The target is mitochondrial succinate dehydrogenase assembly factor 2. Its site combines an extended N-terminal segment, a helical face rich in charged residues, and neighboring loops.

Target sequence: MKTRIPLPPWPERTDEPIDIKRRRLLYESRKRGMLENCILLSIFAKQYLNTMTYSQLQQYDRLINEPSNDWDIYYWATEAYPTPEVYQGEVMDLLKEFTKNRNHEQRLDAPSLEYLEEESK

Starting sequence of the 69-residue minibinder: SSSREKEERAYMAYEGKPDILRMFAKSVNDFRDRNGLDEPSDSVIREVAKMFPGYDIDVFRRYIRKLLQ

Predicted structure:
Amino acid sequence: MKTRIPLPPWPERTDEPIDIKRRRLLYESRKRGMLENCILLSIFAKQYLNTMTYSQLQQYDRLINEPSNDWDIYYWATEAYPTPEVYQGEVMDLLKEFTKNRNHEQRLDAPSLEYLEEESK
Amino acid sequence: SSSREKEERAYMAYEGKPDILRMFAKSVNDFRDRNGLDEPSDSVIREVAKMFPGYDIDVFRRYIRKLLQ
């Protein structure tokens, strides 16, 4: 039996000004408990958060803060696992496309990985 | 980017600390799950804290202990 640390619920911020929300989300994108997400989310956030609408920022906020397991975000972005319906949307689609372009560059540098990825699908 | 760093520090000084404490606790759970560990031991806390440089590890220890009460 595992002793799991109970997490306080993620508070909904219904009155958060958009500039505050962007700053918070940029910071939180950089501060993950796993290196892969620190790299992926910080680069994604630097490129896209300043042009997101309030609705898109809300989608991103839920995506990076609500899951109880941070590894799941990485698995959804790389499409190793299907994205739960509650996180599907334009921001998740953008993150998947962003991640795919980075993986495409890796495949060009290591062609044997492309073969293995096709067989695992 | 220097202006953005100043804004991030100002946010953290005033409002961001509870969010980081929660992220740390989530990260301890994630680390234990991935490594098959039953306890949030001090060695686990120290290892996870490496991903959060610049934060006082004693604040993290107290927070984890509080959540487990």

The binder's first helix supplies most of the interface, reaching target I5 and W10 in the extended segment, R24 and Y27 on the helical face, and the stretch from N65 to W71. Every structure and binding outcome here comes from computation, not experiment. Each variant is made from the parent, the best design so far, and its substitutions are carried forward only where stated.

What happens when F52Y, in a binder loop, is paired with L67Y in helix 3? Predicted affinity falls. Position 52 moves from target G33 to K31, while position 67 keeps target I5 but trades P8 for P6. The larger, more polar side chains may fit less well, though neither is tested alone.

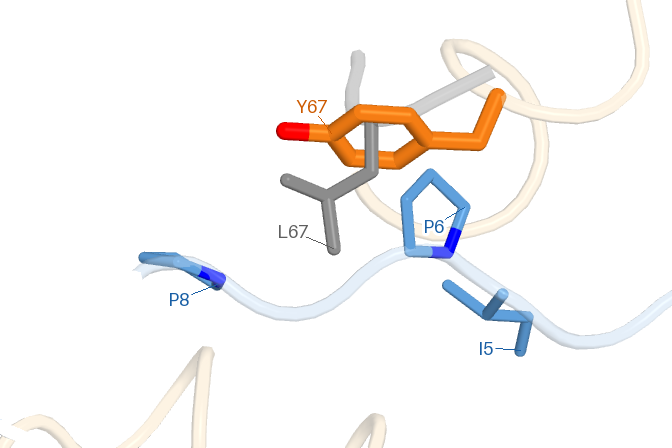
L67Y near target I5, P6 and P8, with the old side chain gray, the new one orange and target residues blue. Here and below, any dashes link polar atoms that lie close in one sampled model; the description keeps to bonds found in a majority of the models.

How does E15V in helix 1 fare? It is predicted to improve binding. The glutamate has no steady target contact, whereas valine rests against target R24, probably using the nonpolar stem of the arginine. This variant becomes the parent.

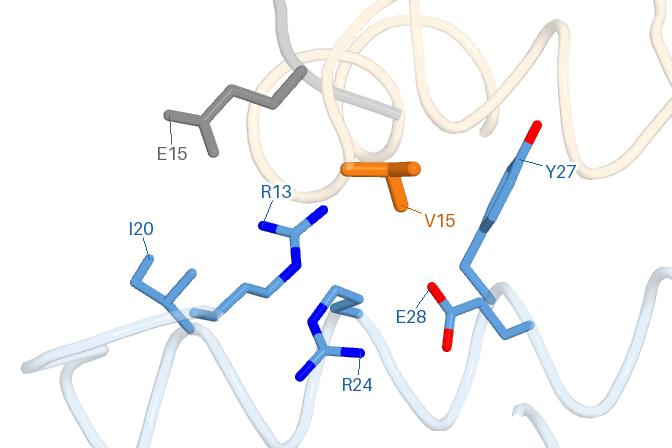
E15V with target R13, I20, R24, Y27 and E28.

What do F31Y and D33E do in helix 1? The pair is computed to be strongly unfavorable. Either ring at position 31 only grazes target G33. Position 33 leaves target M1 for a salt bridge with R4 and packing against W71, apparent gains that do not explain the result.

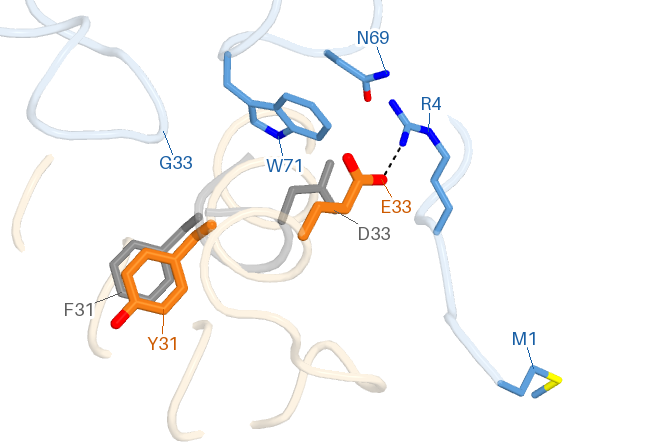
D33E and F31Y with target M1, R4, G33 and W71.

What follows from K26E in helix 1 with E39M in a loop? Predicted affinity falls sharply, and the binder cannot be placed reliably. In the parent, K26 lies against target L7 and S68 and pairs with D70, while binder E39 hydrogen-bonds to target T3. Reversing the charge beside target D70 could cause repulsion, but either substitution may be responsible.

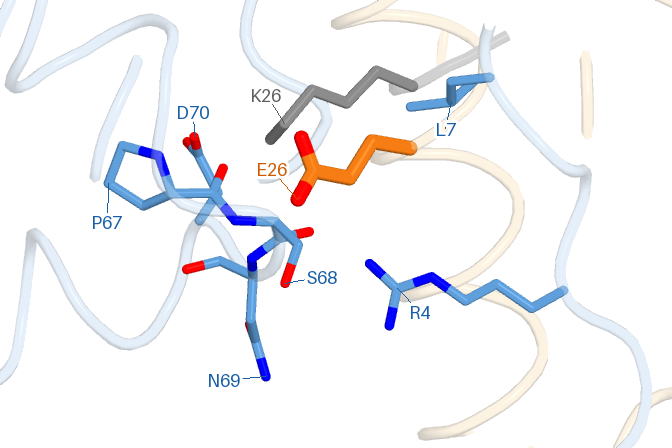
K26E laid onto the parent's pose, near target L7, S68 and D70.

What comes of A25F with K26S, both in helix 1? This variant underperforms badly in silico, with no dependable bound arrangement. Serine lacks lysine's reach and charge, and phenylalanine may crowd target I5 and L7, which the alanine just brushes.

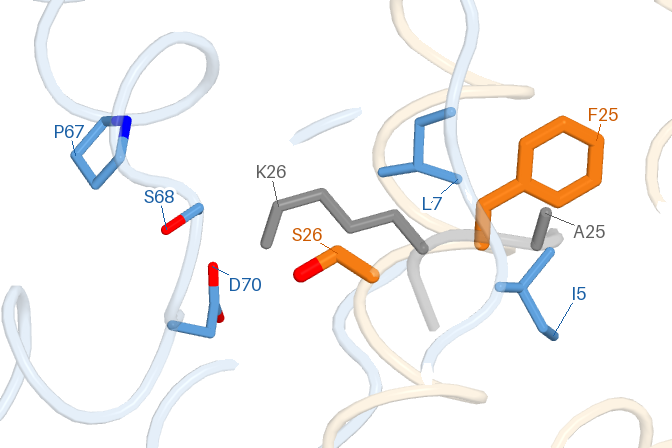
K26S and A25F laid onto the parent's pose, near target I5, L7, S68 and D70.

How does F31Q in helix 1 turn out? Predicted binding is essentially unchanged. Glutamine, like phenylalanine, only skims target G33, suggesting that the interface asks little of this ring.

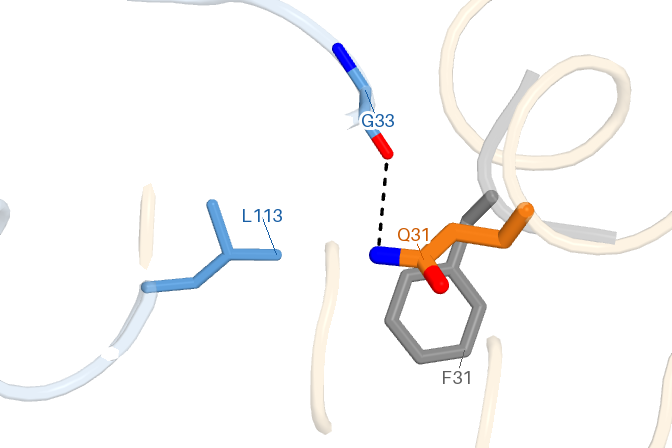
F31Q with target G33 and L113.

How do E7L and G16I in helix 1 compare with the parent? They outperform it in silico, and both are kept. Position 7 gives up a salt bridge to target R30, while isoleucine packs against target R24 and Y27, where glycine had no steady contact. The added nonpolar surface is a plausible cause, although the pose also shifts and the two substitutions arrive together.

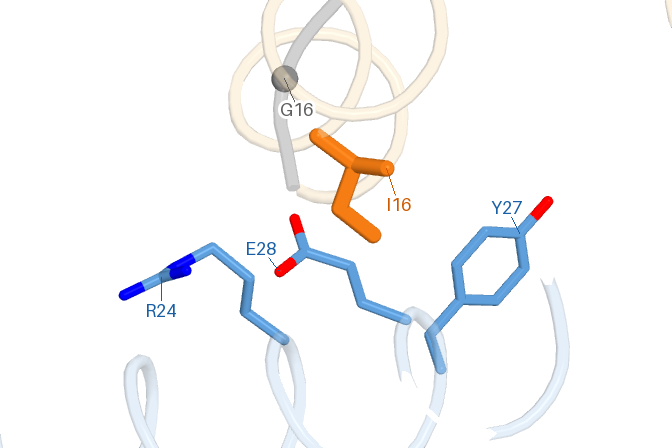
G16I near target R24, Y27 and E28, with the old binder laid onto the new pose.

What is the effect of L68R in helix 3? It is computed to be about neutral. Leucine's contact with target I5 disappears and arginine finds no steady partner, but binder P40 now meets that isoleucine, perhaps compensating.

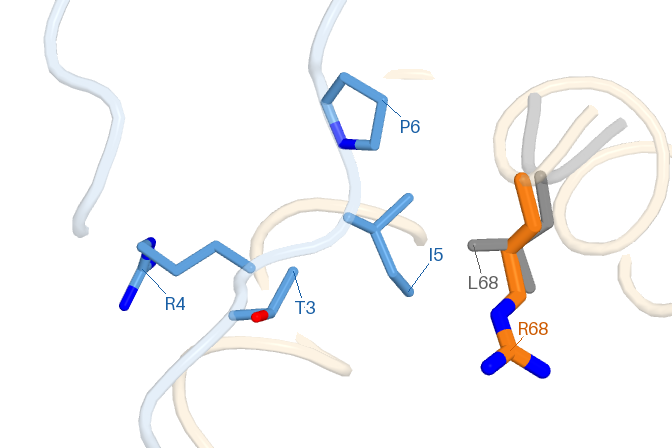
L68R with target T3, R4, I5 and P6.

Suppose helix 1 takes D33Y and R34L: what then? Predicted affinity stays about level. A salt bridge to target R4 and a hydrogen bond to target Y75 go, while both new side chains lie against target W71. Nonpolar packing may offset the polar losses.

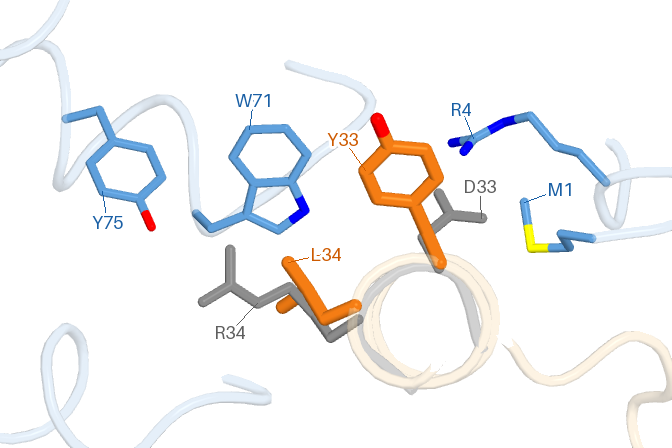
R34L and D33Y with target M1, R4, W71 and Y75.

What about R22W in helix 1? It is predicted to impair binding severely. Arginine hydrogen-bonds to the target backbone at both P8 and N65. Tryptophan keeps the P8 bond and packs against target L7, P8 and W10, but loses N65. Bridging these two parts of the target seems to matter more than added bulk.

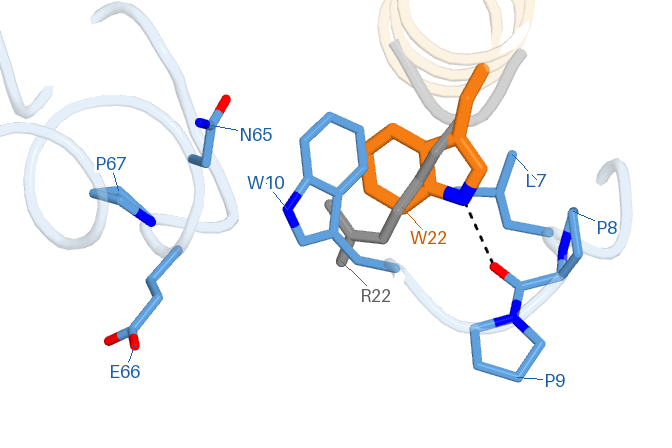
R22W with target L7, P8, W10 and N65.

How does the design respond to E8N in helix 1? It roughly matches the parent in silico. Glutamate only brushes target R23, and asparagine meets target I20 and R23 just as lightly, so little appears to be at stake in this pose.

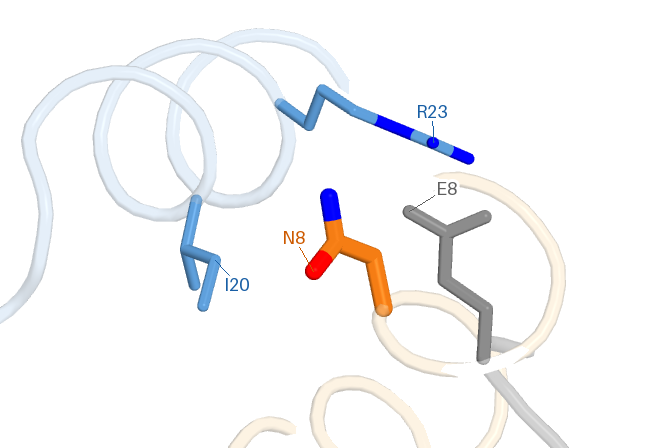
E8N near target I20 and R23, with the old binder laid onto the new pose.

Where do F31Y and R32A, in helix 1, leave the design? Predicted affinity rises, and the pair joins the parent. Neither new residue steadily touches the target, and the arginine's hydrogen bond to the target T3 backbone is lost. Elsewhere, binder S27 gains a hydrogen bond to the backbone of target G33, and binder D38 pairs backbone to backbone with target T3, so the benefit may be indirect. The earlier loss with F31Y probably reflects D33E or that combination.

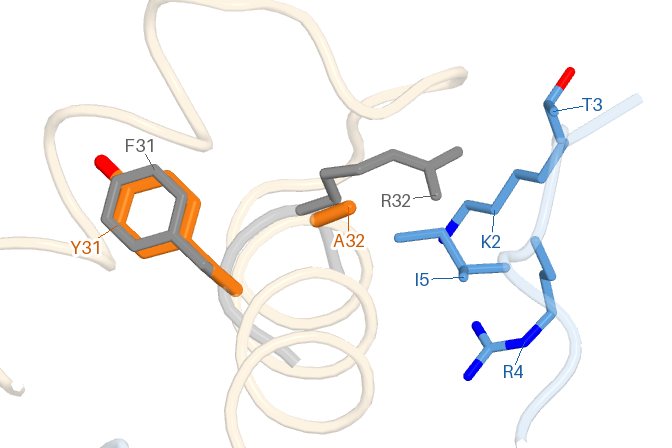
R32A and F31Y with target K2, T3, R4 and I5.

What results from K26H with R34Q in helix 1? The combination is computed to be highly unfavorable. Histidine hydrogen-bonds to the target backbone from P67 to N69, but lacks lysine's bond to target N65 and is usually uncharged. Glutamine keeps target W71 and loses Y75. Since the Y75 bond was dispensable in the R34L variant, position 26 is the likelier cause.

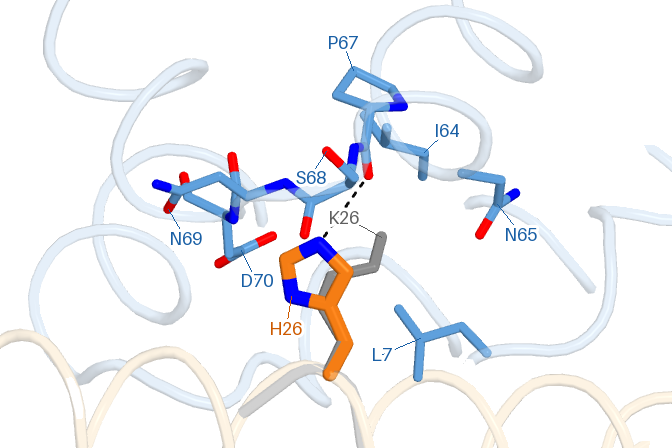
K26H with target L7, N65, P67, S68, N69 and D70.

How do R22Q and R34K in helix 1 perform? They are predicted to impair binding. Lysine preserves the contacts with target W71 and Y75, whereas the shorter glutamine holds the target P8 backbone but no longer bonds to N65. That broken bridge is again a plausible explanation.

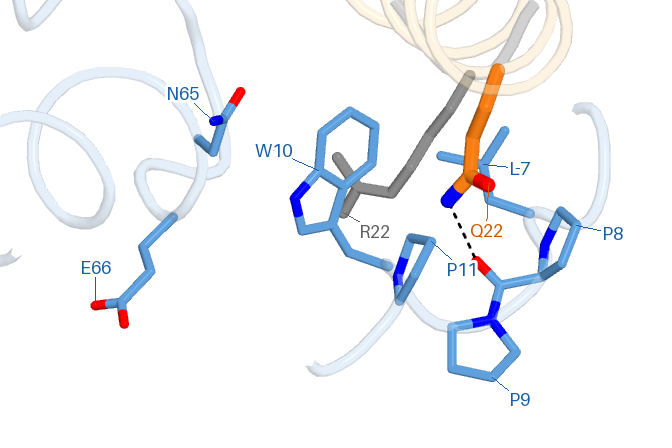
R22Q with target P8, W10 and N65.

What if helix 1 carries R22L and S27L? Predicted affinity falls steeply. Binder L22 sits against target L7, P8 and W10, and binder L27 against target R32, but the hydrogen bonds to the target backbone at P8, N65 and G33 vanish. Nonpolar contact apparently cannot replace them.

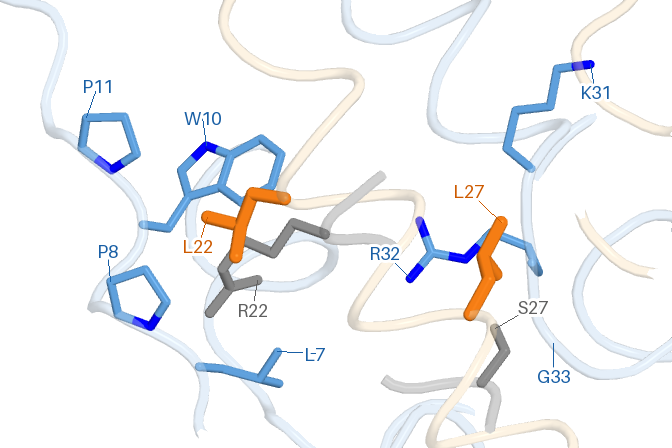
R22L and S27L with target L7, P8, W10, R32 and G33.

What does I64W do in helix 3? It underperforms in silico by a wide margin. Both side chains touch target I5, but elsewhere binder E8, D19 and S27 lose their respective contacts with target R23, W10 and G33. The bulky ring may disturb how the binder sits.

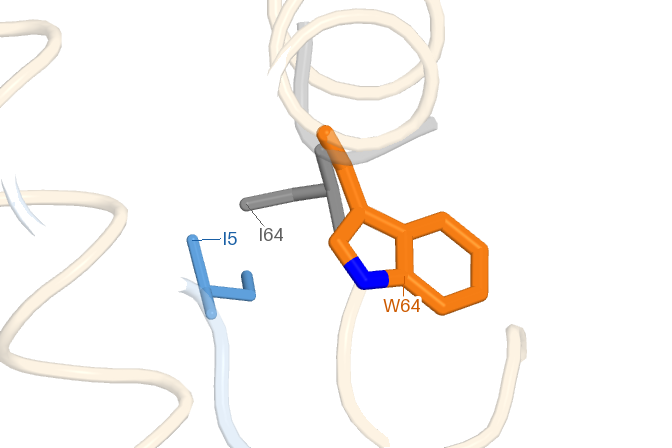
I64W with target I5.

How does N29M in helix 1 fare alongside Y55K in a loop? Together they are predicted to impair binding greatly. Methionine touches target M1, I5 and L7 but forfeits asparagine's hydrogen bond to the I5 backbone. Lysine only grazes target Y27, to which the tyrosine hydrogen-bonds. Either loss could matter.

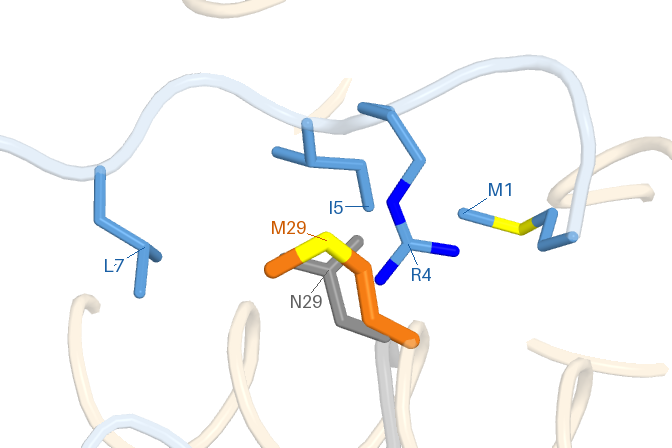
N29M with target M1, R4, I5 and L7.

What is the result of D30N in helix 1 with R62K in helix 3? Predicted affinity hardly moves. Asparagine retains the hydrogen bond to the target D70 backbone, adds one to S68 and leaves W71, while position 62 has no steady target contact either way. The charge at position 30 appears dispensable.

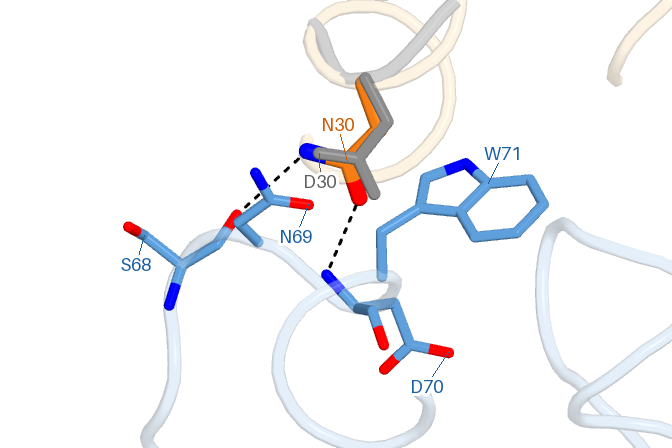
D30N with target S68, N69, D70 and W71.

What happens with I16S in helix 1? It is computed to be unfavorable. The small, polar serine gives up isoleucine's packing against target R24 and Y27, and the pose shifts. This single substitution supports the idea that G16I contributed to the earlier gain.

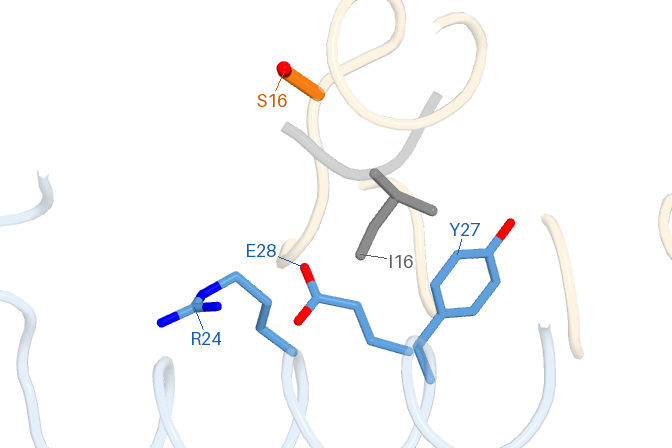
I16S with target R24, Y27 and E28.

The best design carries E7L, E15V, G16I, F31Y and R32A. It far outperforms the starting design in silico, and its interface is predicted with confidence.

Final sequence: SSSREKLERAYMAYVIKPDILRMFAKSVNDYADRNGLDEPSDSVIREVAKMFPGYDIDVFRRYIRKLLQ

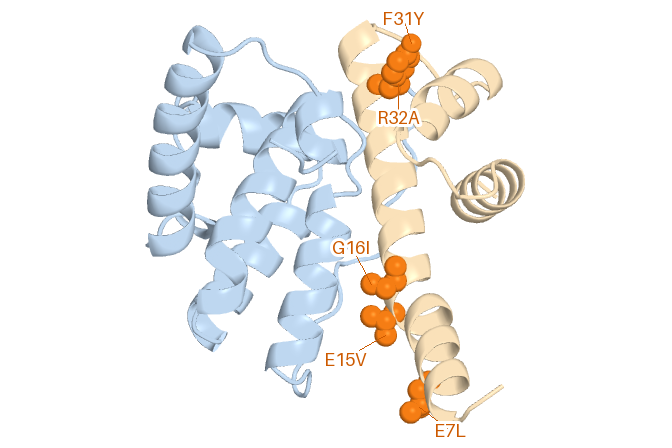
The final complex, with the target pale blue, the binder pale orange and side chains that differ from the start as orange spheres.

Against this target, the predictions favor a long first helix that combines nonpolar packing with hydrogen bonds to exposed target backbone. Near target R24 and Y27, they prefer branched nonpolar residues at binder positions 15 and 16. They favor keeping binder R22 and K26, long basic side chains that reach the target backbone around P8, N65 and P67: every variant replacing either does worse in silico. Binder S27, N29 and D30 also bond to target backbone and Y55 to target Y27, so hydrogen-bonding side chains look appropriate there, though none is tested alone. Tyrosine at 31 with alanine at 32 is favored as a pair.

Around target I5, the predictions favor aliphatic residues of moderate size, as in binder I64 and L67. Binder positions 8, 31 and 68 show some latitude, as do 33 and 34 in one pairing that covers target W71. What the predictions discourage most is added bulk at position 64, removing the basic residues at 22 and 26, and trading hydrogen bonds to the target backbone for more nonpolar surface.